The target was a GIY-YIG nuclease family protein from Fibrobacter sp.

Target sequence: MNGKKIDAKNLREKATIKEIEKKRGYYKWWADKNAFDVLLNKLGVAGFDDVESDVESDDGLYCIYVGIACKEVIGKRLSHHINRKMRNSTLRRSLSCLVSEKQNPAEIEQDINNFIDKLKVEYFVCDPISEKKLHELERSLIQDKLRILNISENEHKKAGPFVDELKRLRKEMKAKIKSAKNPN

Starting minibinder sequence: QFDENFSDEEIEEFFKLVEKVEDELDKEGDYDAEVFVKRLLKKFKNSKFAELVKLYAYEISDDDEEYEKFQ

Here is the predicted structure of the unmutated complex.
């Protein structure tokens, strides 16, 4: 499984999580063309010609997000994105505003889960490694290719408008959820 | 940093306690990351995990503005 793209939905199974080494490392999230286009259409950044050439691609898949497992081991960190909630995962919060038009948090979480089920995950063990080195690696991975869903530490030269639009959409979703809870 | 300050067993203990906070918020129907982080920071304020919870809060927040609200 290390260095292989696996269906993200497989990580809902405890047996699959247990097969992942309890080690530090990094991971990549991959979308096929259809899923990738859903994200790009909602981000609506019309001034970005040739986005596909700046995004890492492999065998018809596009890498939309990278992360590290530093404070938690790889399996636990991936499980936060796949099996937990928006409050635990910046990836889930970003997906919420890109893939759901709902206001009810449980319905939003279900839309996120349905989208995640279309994705693949690839992880790489790099333990032992210091936290400093792992963060340096993360910055390098984010700077090397355009990662349309990475917000924190995203210094890629074309990332600014994506980061800005993601932040704007996430604020709108947060407000929408609060309004549904307090309808006055 | 985990490997400098805490054993694997202590890190597991920390995340079990985090899960209890998540369970409480699930019962309350609260899914807001700001509320979650405030609850965590309060719960661990005077514990051996006080510095660890700040690092975790930073990790689950990917917007410096949000993180500054919880400092």
């Amino acid at each position: 499984m290390n260095g292989k793209k696996i269906d993200a939905k497989n990580l809902r199974e405890k047996a699959t999580i247990k097969e992942i080494e309890k080690k530090r490392g990094y991971y990549k999230w991959w979308a096929d063309k259809n899923a990738f286009d859903v994200l790009l259409n909602k981000l609506g950044v019309a001034g970005f010609d040739d986005v596909e050439s700046d995004v890492e691609s492999d065998d018809g898949l596009y890498c939309i997000y990278v992360g590290i497992a530093c404070k938690e081991v790889i399996g636990k960190r991936l499980s936060h994105h796949i099996n937990r909630k928006m409050r635990n995962s910046t990836l889930r919060r970003s997906l919420s505003c890109l893939v759901s038009e709902k206001q009810n948090p449980a319905e939003i979480e279900q839309d996120i889960n349905n989208f995640i089920d279309k994705l693949k995950v690839e992880y790489f063990v790099c333990d032992p490694i210091s936290e400093k080195k792992l963060h340096e690696l993360e910055r390098s991975l984010i700077q090397d290719k355009l990662r349309i869903l990475n917000i924190s530490e995203n210094e890629h030269k074309k990332a600014g408008p994506f980061v800005d639009e993601l932040k704007r959409l996430r604020k709108e979703m947060k407000a929408k959820i609060k309004s549904a809870k307090n309808p006055n | 940093q985990f490997d400098e300050n805490f054993s694997d067993e202590e890190i597991e203990e920390f995340f079990k306690l985090v899960e209890k906070v998540e369970d409480e918020l699930d019962k309350e129907g609260d899914y807001d990351a700001e509320v979650f982080v405030k609850r965590l920071l309060k719960k661990f304020k005077n514990s051996k995990f006080a510095e660890l919870v700040k690092l975790y809060a930073y990790e689950i927040s990917d917007d410096d503005e949000e993180y500054e609200k919880f400092q």

All structures and binding outcomes described here were computed, not measured.

## Candidate 1: Glu22Ser and Ile60Gln

With Glu22Ser and Ile60Gln, predicted binding stayed about level with the starting design, which remained the baseline. In the binder's first helix, serine gave up Glu22's salt bridge to target Arg84 but kept hydrogen bonds to target Arg87 and Asn88. In the third helix, glutamine lost Ile60's packing against target Asn88 but preserved a backbone hydrogen bond with target Arg93. The binder also shifted, and new contacts elsewhere may have offset the losses.

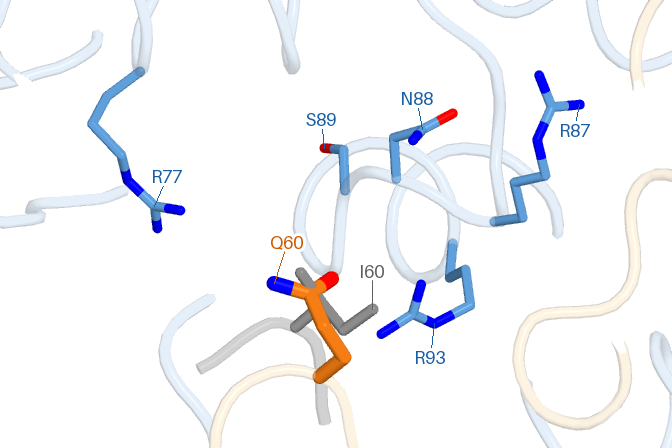
Ile60Gln near target Arg87, Asn88 and Arg93, with the old side chain gray, the new one orange and target residues blue. Dashes in these pictures mark polar contacts in a single prediction; some don't hold up in repeat predictions, and the text doesn't count them.

## Candidate 2: Phe2Tyr

Phe2Tyr, when placed in the baseline, left predicted binding about where it was and was not kept. In the binder's opening loop, phenylalanine had rested against target Lys71, whereas tyrosine, with its added hydroxyl, touched and hydrogen-bonded to target Glu72. Meanwhile, binder Asp62 lost its links to target Thr90 and Arg170, possibly cancelling any benefit.

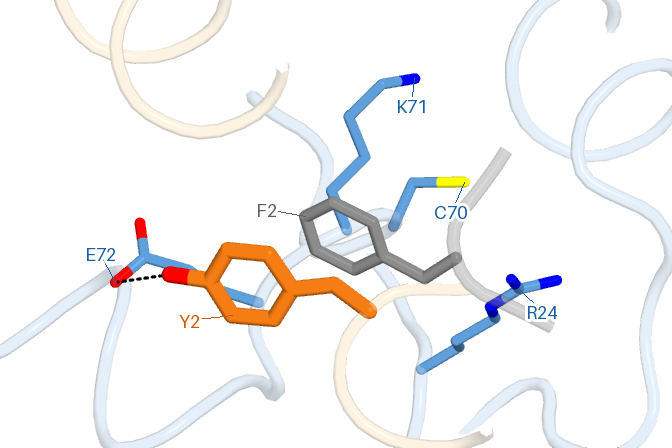
Phe2Tyr beside target Lys71 and Glu72.

## Candidate 3: Glu22Tyr

The Glu22Tyr variant was predicted to bind the target worse and was set aside. Glutamate had engaged Arg84, Arg87 and Asn88 in a positively charged target loop. The variant could not be placed reliably, so its contacts were unknown, but a bulky, uncharged ring plausibly suited that loop less than an acid did.

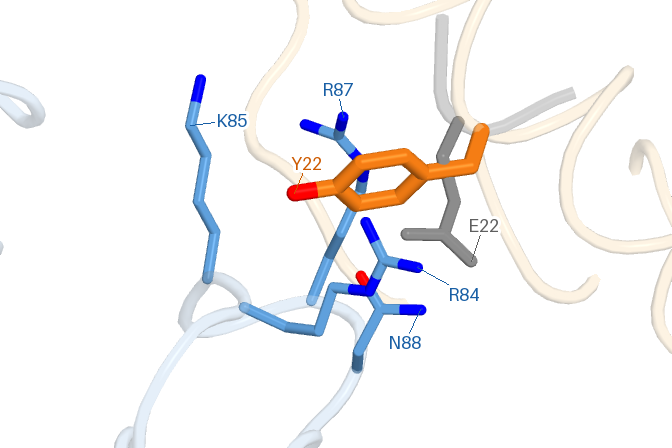
Glu22Tyr with target Arg84, Lys85, Arg87 and Asn88.

## Candidate 4: Glu22Asp and Ile60Leu

Glu22Asp with Ile60Leu was a predicted improvement and became the baseline. Aspartate, one carbon shorter than glutamate, lost the hydrogen bond to target Asn88 but formed salt bridges with both Arg84 and Arg87. Leucine preserved isoleucine's contacts with target Asn88 and Arg93, while binder Phe15 and Leu52 gained packing against target Lys71. Better charge pairing may have helped, as may leucine's greater preference for helices, but neither mutation was tested alone.

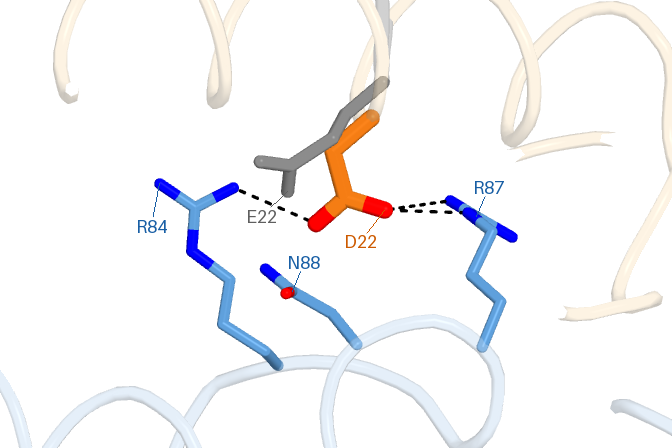
Glu22Asp with target Arg84, Arg87 and Asn88.

## Candidate 5: Tyr56Ala and Asp62Asn

Carrying Tyr56Ala and Asp62Asn, the binder was severely impaired in predicted binding, and the baseline stood. There, third-helix Tyr56 hydrogen-bonded to target Asn88, and Asp62, in the following loop, paired with target Arg93 and Arg170. The candidate gave no dependable model of the complex. Removing the ring, the charge or both could have been responsible.

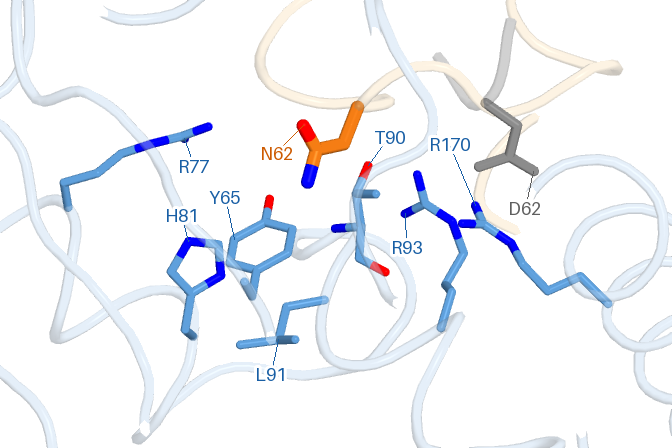
Asp62Asn laid onto the baseline's pose, near target Thr90, Arg93 and Arg170.

## Candidate 6: Asp3Leu and Leu25Ile

With Asp3Leu and Leu25Ile, predicted binding went down, and neither was kept. Binder Asp3, in the opening loop, had touched target Lys71 and sat near the like-charged Glu131. Leucine removed that repulsion and packed against target Cys70, Lys71 and Glu131. In the first helix, Ile25 leaned on target Arg87 as Leu25 had. Although binder Leu52 lost touch with target Lys71, other contacts formed, leaving the decline without a clear explanation.

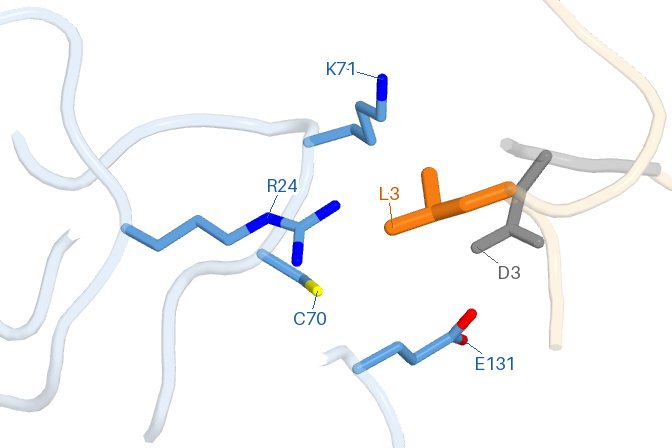
Asp3Leu with target Cys70, Lys71 and Glu131.

## Candidate 7: Asp3Tyr and Glu59Gln

Asp3Tyr and Glu59Gln, placed in the baseline, shifted predicted binding unfavorably and were dropped. Tyrosine lay against target Arg24 instead of Lys71. Third-helix Glu59 had only grazed target Lys71 and Thr90, whereas glutamine packed against Arg77. Binder Phe15 and Leu52 both lost contact with target Lys71. That loss, or the removal of two acids facing a basic surface, may have been the cost.

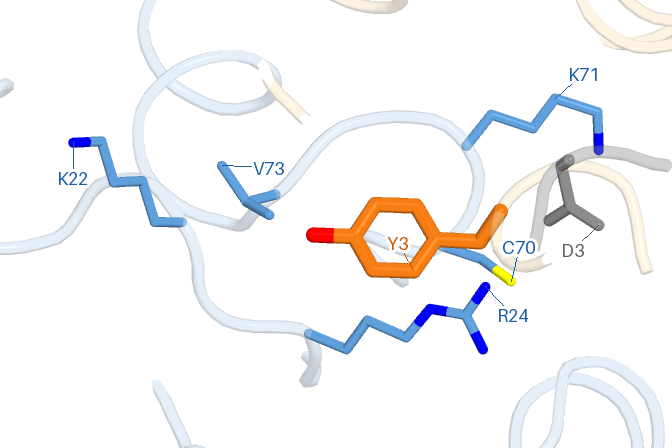
Asp3Tyr near target Arg24 and Lys71, with the old binder laid onto the new pose.

## Candidate 8: Phe15Leu and Glu19Thr

The variant with Phe15Leu and Glu19Thr was expected to bind worse, so the baseline held. Both mutations shortened first-helix side chains. Phenylalanine had covered target Lys71 and Glu72, but leucine reached only Glu72. Threonine merely brushed target Arg84, where glutamate had made a salt bridge, and binder Asp26 lost its bridge to target Lys85. Reduced packing and charge pairing could both have contributed.

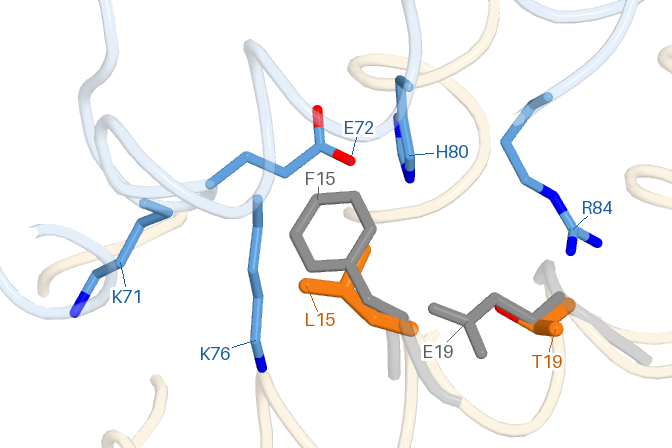
Phe15Leu and Glu19Thr with target Lys71, Glu72 and Arg84.

## Candidate 9: Phe15Arg and Tyr56Phe

Phe15Arg with Tyr56Phe was a predicted impairment and was not carried forward. Arginine formed a salt bridge with target Glu72 and a hydrogen bond with His80, but brought positive charge close to target Lys76 and Arg84. Lacking the hydroxyl, binder Phe56 exchanged a hydrogen bond to target Asn88 for packing against His80. Repulsion or the missing bond may have outweighed the gains.

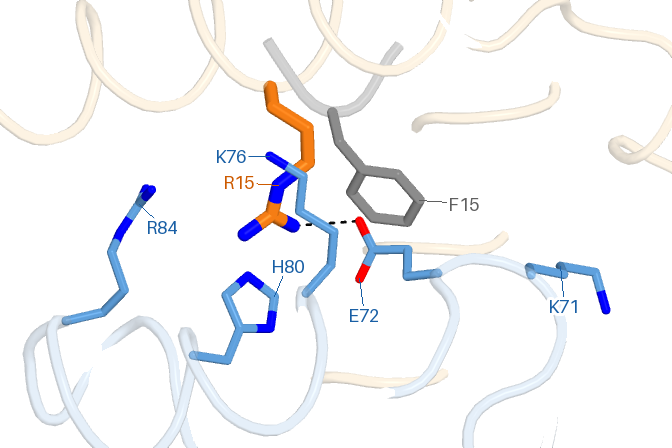
Phe15Arg among target Glu72, Lys76, His80 and Arg84.

## Candidate 10: Leu60Pro

Carrying Leu60Pro, the binder fell far below the baseline in predicted binding, and the mutation was discarded. The backbone hydrogen bond with target Arg93 survived, but packing against target Asn88 disappeared and the binder moved. Proline lacks the amide hydrogen that helices depend on, so it may have distorted this part of the third helix.

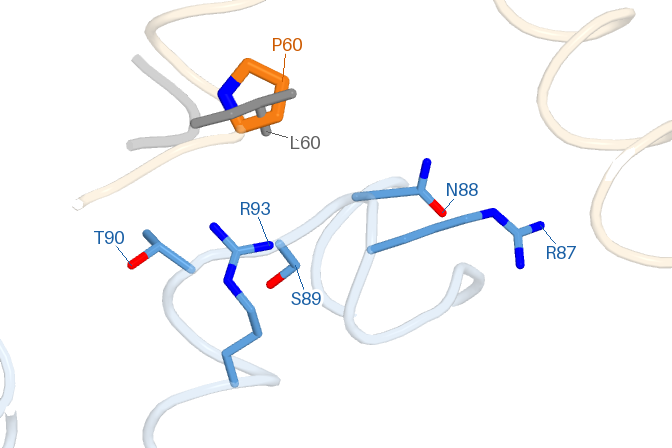
Leu60Pro with target Asn88, Thr90 and Arg93.

## Candidate 11: Asp22Phe and Ala33Met

With Asp22Phe and Ala33Met, computed binding dropped sharply, and the baseline stayed. Binder Asp22 had bridged target Arg84 and Arg87, while Ala33, in the second helix, nestled against target Arg87 and Arg93. No trustworthy arrangement emerged for the variant. Replacing the acid with a ring echoed Glu22Tyr, though methionine might also have crowded the space that alanine fitted.

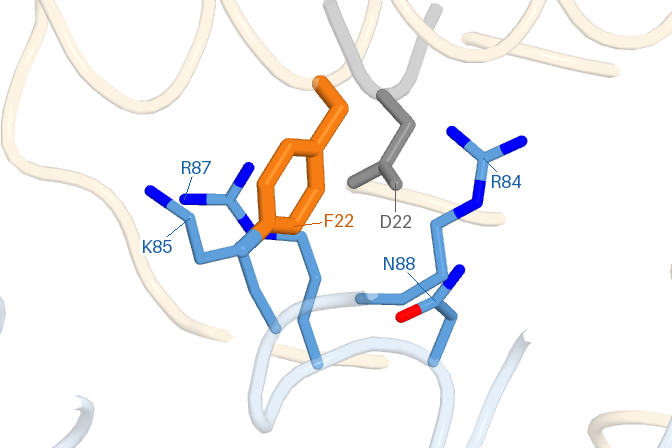
Asp22Phe with target Arg84, Arg87 and Asn88.

## Candidate 12: Asp30Gln, Asp32Phe, Phe36Tyr and Asp62Leu

Asp30Gln, Asp32Phe, Phe36Tyr and Asp62Leu together shifted predicted binding steeply downward, and none was retained. In the binder's loops, Asp30 had made a backbone hydrogen bond with target Arg87, Asp32 had skimmed target Arg87 and Lys174, and Asp62 had paired with target Arg93 and Arg170. Second-helix Phe36 had rested on target Arg87 and Asn88. The variant's placement was uncertain. Losing three acids was a plausible cause, but no single mutation could be blamed.

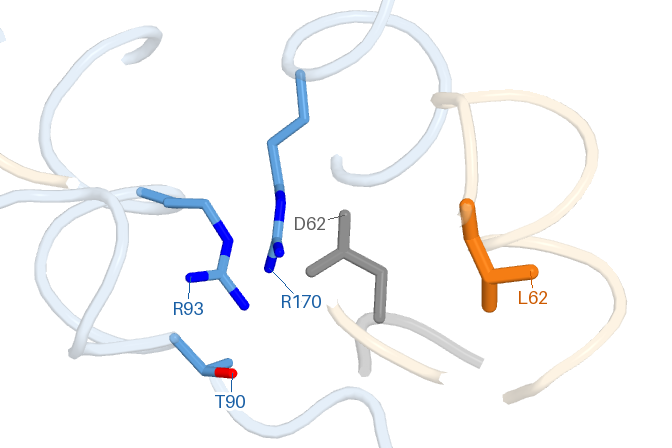
Asp62Leu laid onto the baseline's pose, near target Thr90, Arg93 and Arg170.

## Candidate 13: Leu60Trp

The Leu60Trp variant was modelled as binding worse, so leucine stayed. Tryptophan kept the packing against target Asn88 and reached His80, but lost the backbone hydrogen bond with target Arg93. Despite new salt bridges elsewhere, binder Phe15, Tyr31 and Ala33 each lost some packing, suggesting that accommodating the large ring disturbed the wider fit.

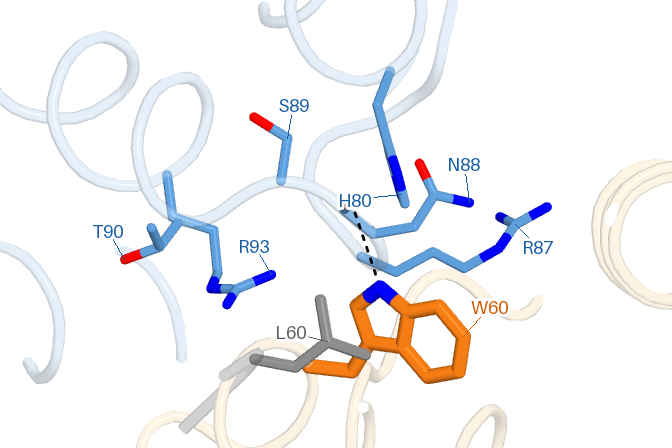
Leu60Trp with target His80, Asn88 and Arg93.

## Candidate 14: Asp62His and Asp63Leu

Asp62His with Asp63Leu was a large predicted impairment and was rejected. These binder loop acids had formed salt bridges, Asp62 with target Arg93 and Arg170, and Asp63 with target Lys167. In a shifted pose, histidine instead hydrogen-bonded to target Ser152 and Glu153, and leucine met target Thr90. Binder Asp64 took over both arginines, but apparently could not make up for the lost charges and the rearrangement.

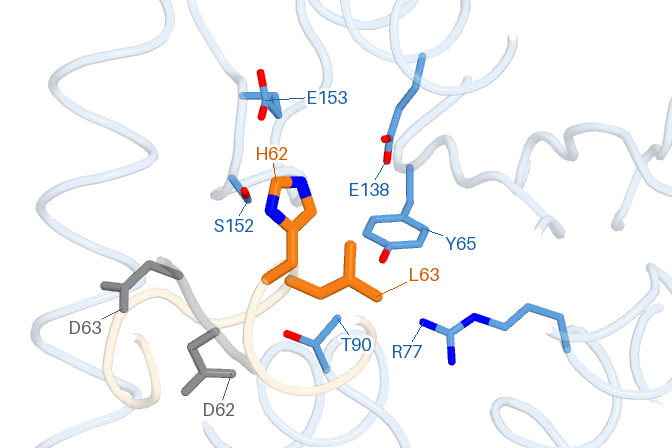
Asp62His and Asp63Leu near target Thr90, Ser152 and Glu153, with the old binder laid onto the new pose.

## Candidate 15: Ile11Leu

Carrying Ile11Leu, the binder improved in predicted binding and became the new baseline. This first-helix isoleucine had scarcely reached target Lys71, whereas leucine packed against it. Binder Asp22 also gained packing against target Asn88. Leucine is the same size but branches farther from the backbone, which may have better suited the hydrocarbon stem of the lysine.

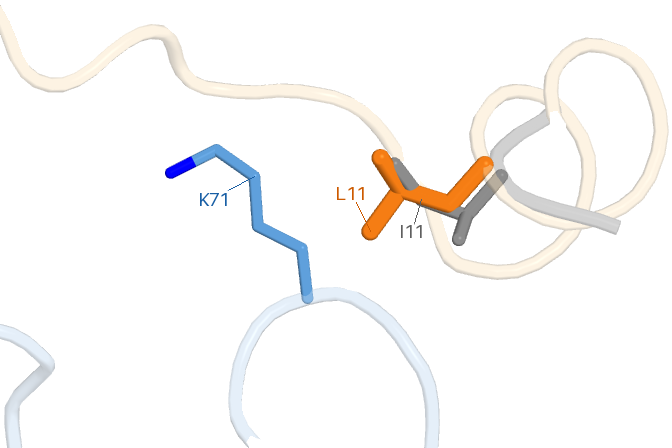
Ile11Leu beside target Lys71.

## Candidate 16: Glu4Asp

With Glu4Asp, predicted binding essentially stayed put, and the mutation was not adopted. Neither acid made a lasting target contact from this position in the opening loop. Shortening such a side chain while keeping its charge presumably changed little at the interface.

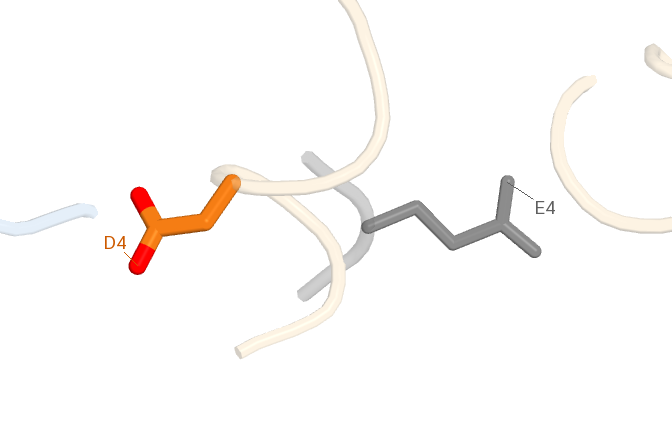
Glu4Asp, with the old binder laid onto the new pose and no target residue near enough to draw.

## Candidate 17: Gln1Ser, Phe2Tyr, Asp30Glu and Tyr31Phe

Gln1Ser, Phe2Tyr, Asp30Glu and Tyr31Phe, placed in the baseline, shifted predicted binding favorably, and all four loop mutations were kept. Binder position 1 still had no consistent contact, while position 2 now brushed target Lys71. Binder Glu30 preserved the backbone hydrogen bond with target Arg87, and Phe31 stayed against target Pro105 but left Lys85 and Glu109. Elsewhere, binder Asp32 gained a salt bridge to target Lys174, and Leu11 lost its packing against target Lys71. The new bridge may have helped, but the contacts did not single out a cause.

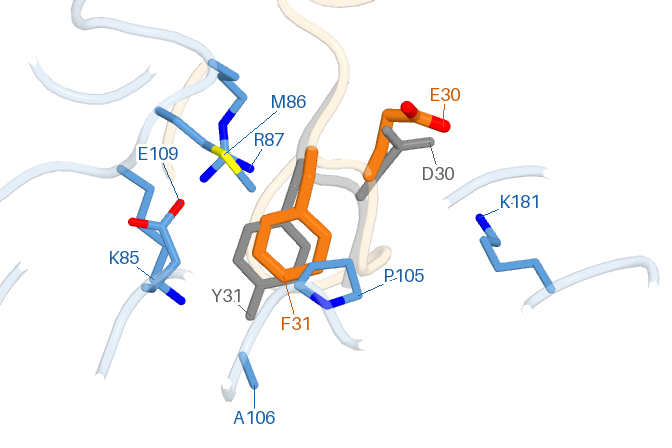
Tyr31Phe and Asp30Glu with target Lys85, Arg87, Pro105 and Glu109.

## The resulting design

Candidate 17 was the best overall, with a confidently modelled interface and far better predicted binding than the start. It carried Gln1Ser, Phe2Tyr, Ile11Leu, Glu22Asp, Asp30Glu, Tyr31Phe and Ile60Leu.

Final sequence: SYDENFSDEELEEFFKLVEKVDDELDKEGEFDAEVFVKRLLKKFKNSKFAELVKLYAYELSDDDEEYEKFQ

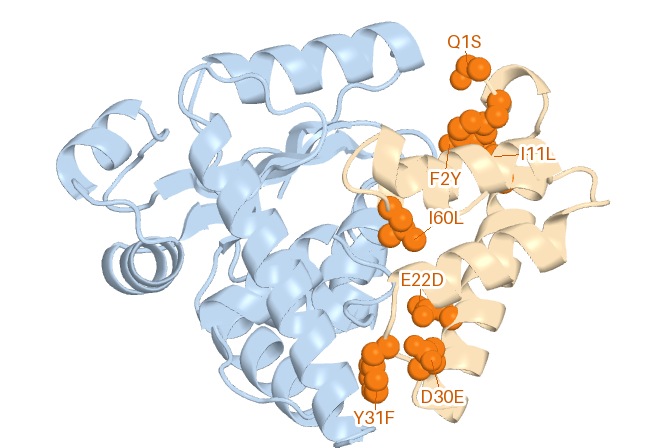
The final complex, with the target pale blue, the binder pale orange and side chains that differ from the start as orange spheres.

The predictions favored an acidic binder against this basic surface. Binder Asp22, Asp23 and Asp26 paired with the target loop bearing Arg84, Lys85 and Arg87, while binder Asp32, Glu34 and Asp62 engaged the target's Arg170, Lys174 and Lys178 patch. Position 22 fared best as aspartate, introduced alongside Leu60, though serine was tolerated alongside Gln60.

They also favored well-fitted nonpolar side chains: binder Phe15 and Leu55 against target Lys71, Phe31 against target Pro105, and Leu25, Ala33, Phe36 and Leu60 around target Arg87 and Asn88, where binder Tyr56 added a hydrogen bond. Leucine was preferred to isoleucine at binder position 11, although its contact did not persist.

Single mutations in the binder argued against tyrosine at 22 and proline or tryptophan at 60. Replacing Asp3, Phe15, Tyr56 or Asp62 repeatedly accompanied weaker predicted binding, but always with other mutations, so those warnings were less certain. Overall, the predictions favored conservative changes in shape that preserved the acids facing the target's arginines and lysines.